# Fitting a nanobody to the helices and loops of a phage tail assembly protein

The surface this nanobody covered, on a phage tail assembly protein from Pseudomonadota, was a group of helices flanked by loops from both ends of the target chain. It mixed hydrophobic patches with polar and acidic side chains. Every structure and every change in binding described here was computed, not measured.

The target sequence: MNLNDNNDPGVIDVTPKPSSAPNNAAGEVTLDTPVQRGSQTITKVVVRKPRSGELRGTSLSALMQMDVIALTMVLPRVTVPTLTKPEIEALEPSDLAQLGAEMVNFLLPSADRIPASQST

The starting nanobody: ELQLVESGGGLVQAGGSLTVSCAASGRPLVLYAVGWSRQAPGKERELVAVIEAFDIIEYADTVKGRFTISRDNAKNTLYLQMNSLKPEDTAMYYCAAQALSYRDVLYWGQGTQVTVSG

Co-folded model of the target and the binder:
């Protein structure tokens, strides 16, 4: 890795440095915009490994492309706490992307997965 | 581990067109925000174009209307189509990928040289 300060317009951000992994547990997402559920505020969601039956109604191909319809169908089945379909549909794109990427990461062979936090 | 290899650079006359490619291996590009940056001699690297999650695309003002970024998820490849090239576009072009789930995880390719003469 070379060169530039990561103050470029904030789409690809090299700050903080690639030497740091996020401090979340495997499958855990801290939402940029928490989900409000009455008096409860949900700030962290764990995406667990899907079972094959939980992929019903969509295809592995659609999920592996991060298709929004596919993600919306599967994420309610695999989030802890369970997020409802309307709650998934109301997420900011950044949060949907994080949850979707965690779910798709579980669909990869374990050697190909993006590692979780630096628990070693 | 994600690996990125750029290709397709070369010499082209001003007003011409060129496509550069970035082949990714090891992990699917769909898990990343992906883009192109460039660095001309003696200048700082600048962001050229990026695809965020869900195909949200942004361009630097200096290339809008002339450059098109695209991604082929089936081929795990990122492209930059450059039209109406100017000598000012001469630079080393780098492919980059930032993990969507782990935003401090960033990969760069080795770069491909684009030289615009005339």

Numbering runs sequentially along each chain, with no antibody scheme.

In the starting model, the binder's CDR1 lay against the helices and the C-terminal stretch around target I114. CDR2 placed F54 on a hydrophobic patch, while CDR3 reached the target's acidic E102 and D32. Several binder residues also met the N-terminal loop around target I12. Each variant was built on the running best, initially this starting design, and compared with it. All mutations were in the binder.

## The helical face and the target's I12

F54->W with S101->D was predicted to be deleterious. The phenylalanine had nestled among target V68, L71, P93, L96 and A97, and the serine had touched target E102. The variant could not be placed reliably, so its contacts were unknown. Tryptophan may have been too bulky for the patch, or aspartate may have been repelled by the glutamate.

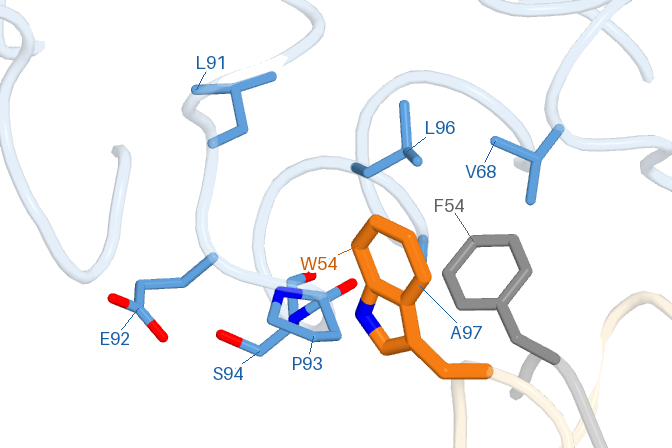
F54->W overlaid on the earlier pose near target V68, P93, L96 and A97, with the old side chain gray, the new one orange and target residues blue. Throughout, dashed lines are the polar contacts of just the one model drawn; only those that persist from model to model count as bonds in the text.

On its own, Q98->R in CDR3 was also predicted to be deleterious. The binder's glutamine had rested against target I12, and with arginine no dependable binding arrangement emerged. A longer, charged side chain was plausibly a poor neighbor for that isoleucine.

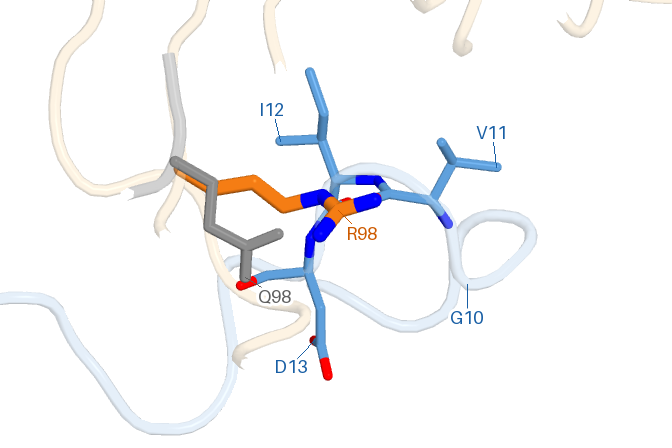
Q98->R laid onto the earlier pose beside target G10, V11, I12 and D13.

Pairing V30->M with Q98->K gave another deleterious prediction. Binder V30 had contacted target Q65 and M66, but the variant's position was too uncertain to show what methionine did there. Lysine, like arginine, would have brought charge toward target I12, although either mutation could have been responsible.

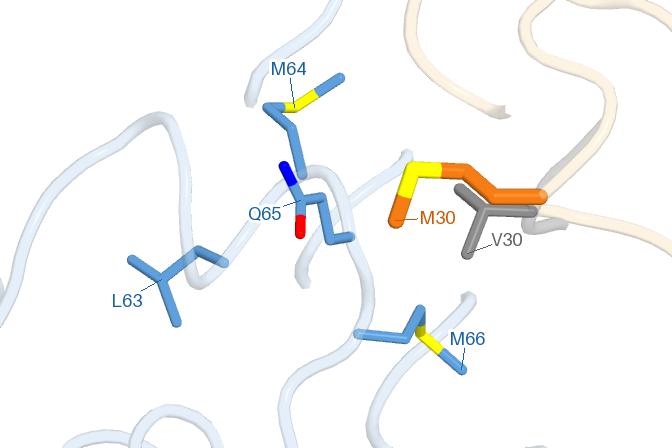
V30->M superimposed on the earlier pose near target M64, Q65 and M66.

## The acidic side chains and the flanking loops

The double mutation Y102->G and R103->D was predicted to be deleterious. Binder Y102 had hydrogen-bonded to target E102 and leaned on target I114 and A116, while binder R103 had formed a salt bridge with target D32. No trustworthy complex was obtained. Removing one side chain and reversing the other's charge probably gave up both sets of interactions.

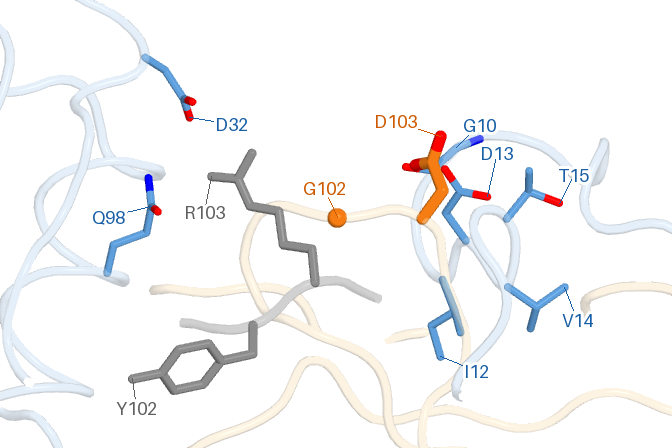
Y102->G and R103->D laid onto the earlier pose, with target T15, D32 and Q98 among the residues drawn.

E52->Y, in CDR2, was predicted to be strongly beneficial and became the running best. The glutamate had touched target V11, whereas tyrosine lay against target V14 and T15. The binder shifted, bringing its R103 to target P18 and taking its W108 off target V14. This target loop mixes hydrophobic residues with aspartates, so an uncharged side chain may have suited it better than another acid.

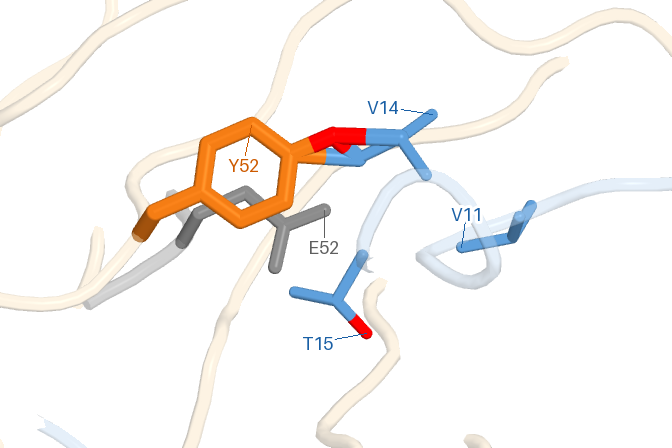
E52->Y beside target V11, V14 and T15.

Added to that design, Y102->R was predicted to be beneficial and was carried forward too. Where tyrosine had offered target E102 a hydrogen bond, arginine formed a salt bridge. It kept the contacts with target I114 and A116 and added a hydrogen bond to the backbone of target P115. A long side chain with a charged tip seemed to serve both nonpolar and polar partners. The binder also moved again, with its L47 taking over target V14 from its Y52, and its E58 approaching the like-charged target D8.

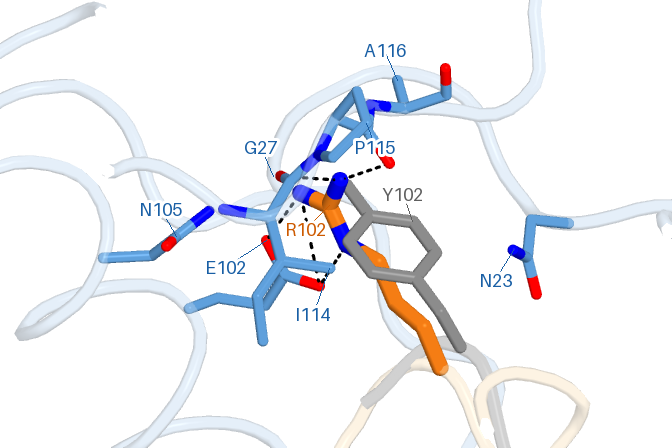
Y102->R among target E102, I114, P115 and A116.

## The polar contacts of CDR3 and CDR1

Q98->M together with S101->T was predicted to be strongly deleterious. In the running best, binder Q98 still met target I12, and binder S101 touched the target's own Q98 while hydrogen-bonding to target E102. The variant had no reliable placement. Threonine keeps a hydroxyl but adds a branch, and methionine gives up glutamine's amide, so either could have disturbed a close fit.

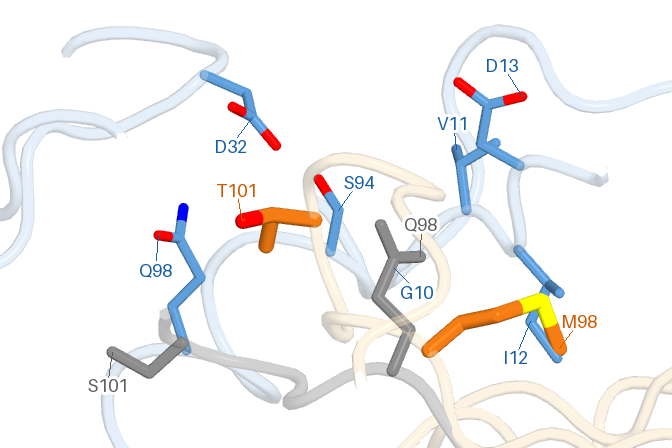
Q98->M and S101->T overlaid on the earlier pose near target I12, D32, S94 and Q98.

The prediction for R27->L with Q98->L was likewise strongly deleterious. Binder R27 had donated hydrogen bonds to the backbone of target D112 and R113, which a leucine side chain cannot do. The new contacts could not be established, but offering target I12 a more hydrophobic partner had evidently not rescued this pair.

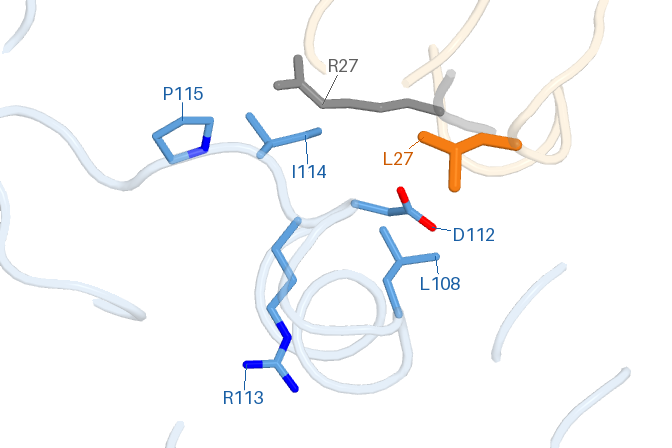
R27->L near target L108, D112, R113 and I114.

R103->N alone was predicted to be deleterious. Arginine had bridged to target D32 and lain against target Q98, whereas asparagine made no lasting contact. Binder R27 also lost its backbone hydrogen bonds. The short, neutral amide apparently lacked the reach and charge that this site rewarded.

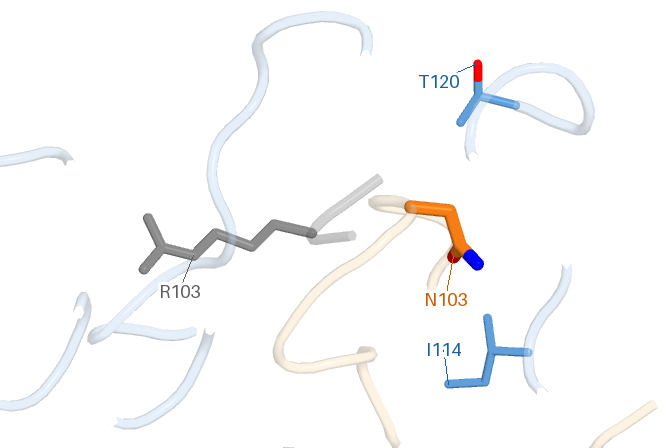
R103->N, with the old binder laid onto the new pose and target I114 and T120 drawn.

A variant combining Y59->L and D104->L was predicted to be strongly deleterious. The tyrosine had only grazed target L3, and the aspartate had by then only brushed target S20 and A21, yet the variant found no convincing position on the target. Such light contacts did not explain so large a loss.

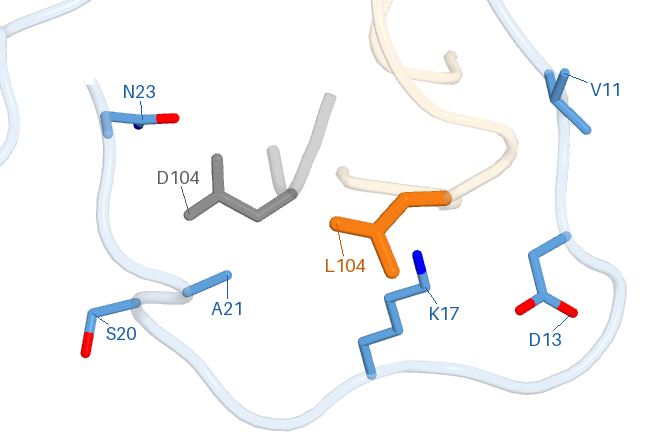
D104->L superimposed on the earlier pose near target K17, S20, A21 and N23.

## Nonpolar contacts between the helices and the N-terminal loop

A53->G with L100->I was predicted to be deleterious. Glycine, like the alanine before it, barely reached target A97. Isoleucine settled against target Q98 and A101, which leucine had only skimmed, but the binder shifted and lost the contacts of its V50 with target I12 and its Y52 with target G10. Those losses, or extra flexibility from glycine, may have outweighed the local gain.

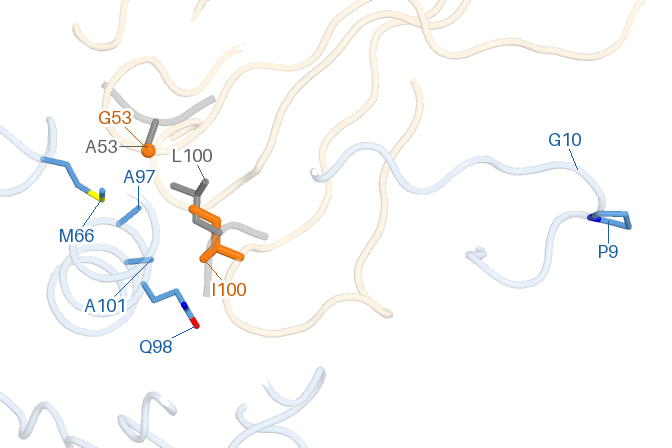
A53->G and L100->I near target M66, A97, Q98 and A101.

V34->I plus Y52->I was predicted to be neutral, leaving the running best in place. Binder V34 had lightly touched target I12, and binder Y52 had lain against target G10 and V11. Neither isoleucine held a steady contact, although in the shifted complex binder L100 gained target A97 and A101. Losing the ring at no net cost suggested that the earlier gain from E52->Y owed much to removing glutamate, though the second mutation clouded that inference.

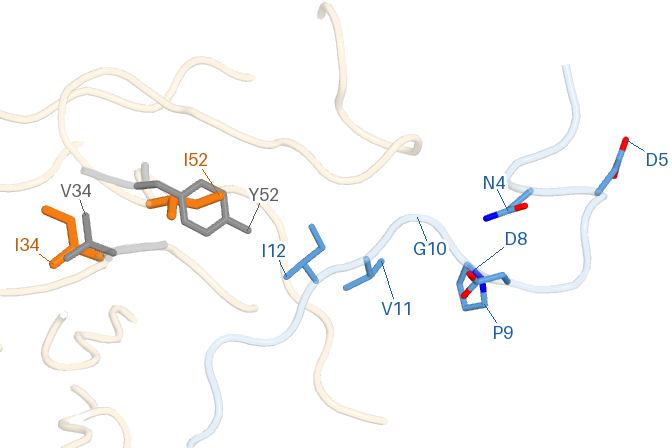
V34->I and Y52->I beside target D8, G10, V11 and I12.

When L100->I was paired with V105->L, the variant was predicted to be beneficial, and both mutations entered the running best. Isoleucine turned leucine's glancing contacts into firmer packing against target A97, Q98 and A101. The new binder L105, like the valine it replaced, only brushed target I114. As the complex adjusted, binder R102 reached target S117 and binder R27 lost its backbone hydrogen bonds. A closer fit to the helix was a plausible cause, but L100->I had also appeared in a losing pair and was never tested alone, so the credit belonged to the combination.

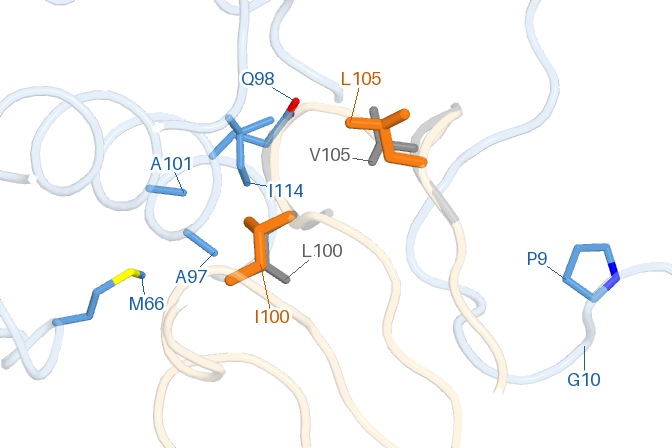
L100->I and V105->L with target A97, Q98, A101 and I114.

## Around target I12, D32 and the hydrophobic patch

The single mutation Q98->F was predicted to be strongly deleterious. Glutamine had again been touching target I12, and no reliable complex emerged with phenylalanine. Charged, aliphatic and aromatic replacements had now all appeared in losing variants. Glutamine's size and amide may have helped shape CDR3, since its contact with the isoleucine hardly explained such selectivity.

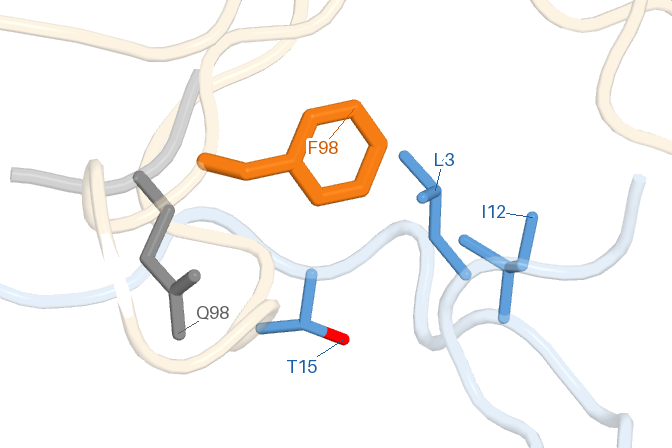
Q98->F near target L3, I12 and T15.

For G35->D with R103->Y, the prediction was strongly deleterious. Arginine had paired with target D32 and touched target T15 and Q98, while tyrosine lay against target P18 and A21 instead. Binder position 35 made no steady target contact before or after, so any harm from the aspartate was probably indirect, perhaps through crowding within the nanobody.

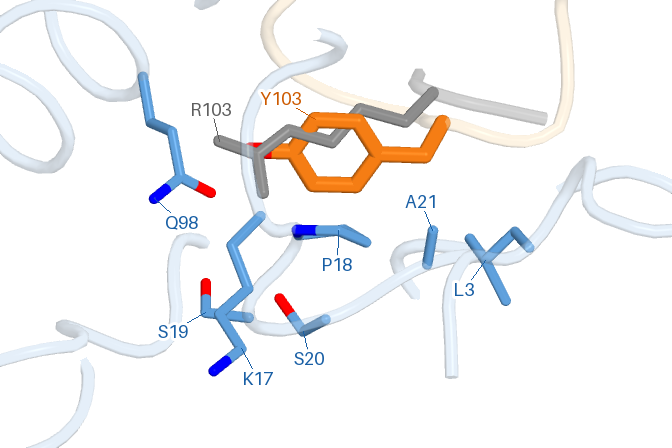
R103->Y with target P18, S20, A21 and Q98.

F54->I was predicted to be strongly deleterious by itself. The ring had spanned target M66, V68, L71, P93, L96 and A97, and of these isoleucine kept only V68, P93 and A97. Binder S101 also lost its hold on target Q98 and E102, and new contacts with target M64 and Q65 did not compensate. Hydrophobicity alone seemed insufficient without the reach and flat shape of the phenyl ring.

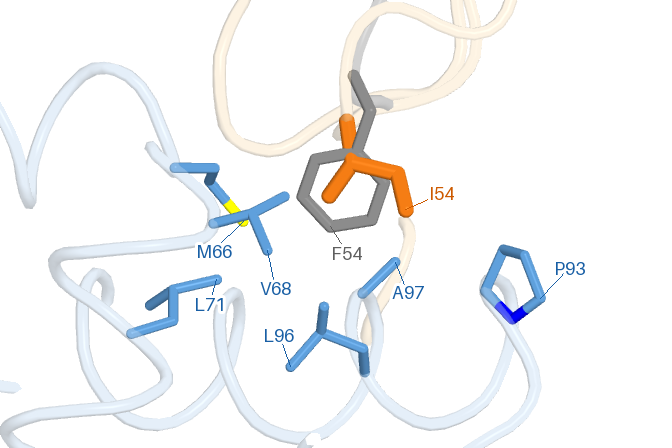
F54->I against target M66, V68, L71, P93, L96 and A97.

Tried on the updated running best, R103->N was again predicted to be deleterious. Asparagine gave up the salt bridge to target D32 and merely grazed target T15 and P18. Its neighbors loosened too, with binder S101 losing its hydrogen bond to target E102 and binder R102 leaving target I114. The arginine may therefore have helped hold this stretch of CDR3 in place.

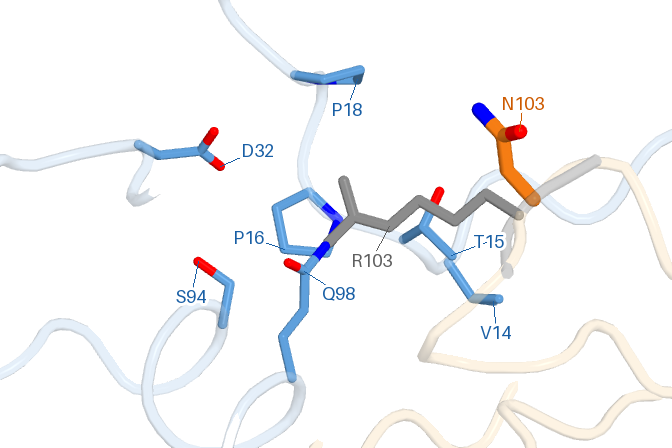
R103->N near target T15, P18, D32 and Q98.

R103->Y, this time alone, was predicted to be deleterious. Tyrosine traded the salt bridge for faint contacts with target P18, S20 and P22, suggesting that bulk could not stand in for positive charge. The loss was smaller than when G35->D accompanied it, which implied that the aspartate had carried a cost of its own.

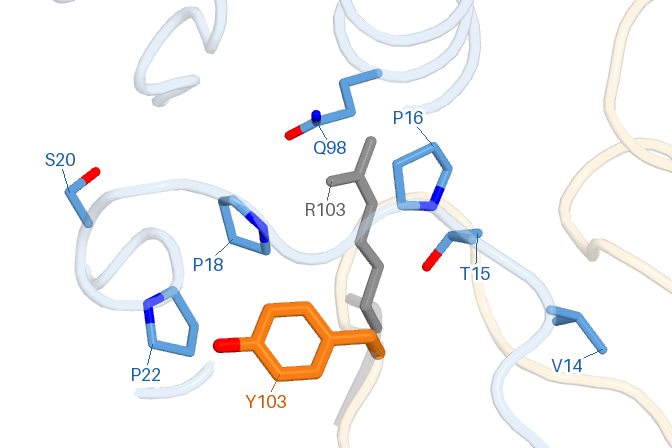
R103->Y beside target T15, P18, S20 and P22.

In CDR1, A33->M was predicted to be neutral and was not kept. Methionine preserved alanine's contact with target I12 and extended to target G10 and V11. Elsewhere, binder L47 gained target V14 while binder I56 lost target P93. There appeared to be room for a larger side chain, but no net reward for filling it.

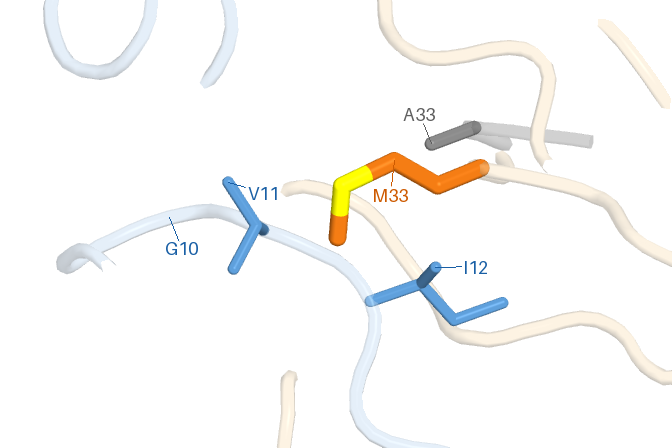
A33->M against target G10, V11 and I12.

## The interface as a whole

The best design overall carried E52->Y, L100->I, Y102->R and V105->L. Together they were predicted to be strongly beneficial relative to the start, with moderate confidence in the modelled interface.

Its sequence: ELQLVESGGGLVQAGGSLTVSCAASGRPLVLYAVGWSRQAPGKERELVAVIYAFDIIEYADTVKGRFTISRDNAKNTLYLQMNSLKPEDTAMYYCAAQAISRRDLLYWGQGTQVTVSG

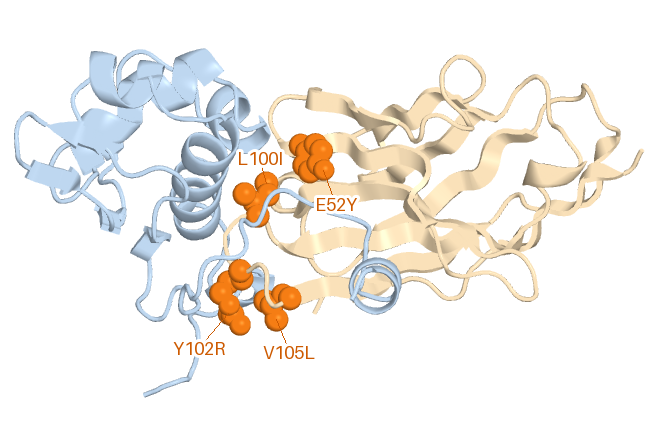
The final complex, with the target pale blue, the binder pale orange and the side chains that differ from the start as orange spheres.

The predictions favored three residues the binder had from the outset: F54 across the hydrophobic patch, Q98 beside target I12, and R103 paired with target D32. Around them, they favored an uncharged residue such as tyrosine at binder position 52, facing the N-terminal loop, and I100 against the helix in combination with L105. At binder position 102 they preferred arginine, which in the final model touched target I114 and S117 and hydrogen-bonded to the backbone of target P115, although its salt bridge to target E102 was no longer present.

They disfavored shrinking binder F54 to isoleucine, putting charged or hydrophobic residues in place of binder Q98, and removing the positive charge of binder R103. With less certainty, because the mutations came in pairs, they also favored keeping the small hydroxyl of binder S101 near target E102 and avoiding an acid at binder position 35.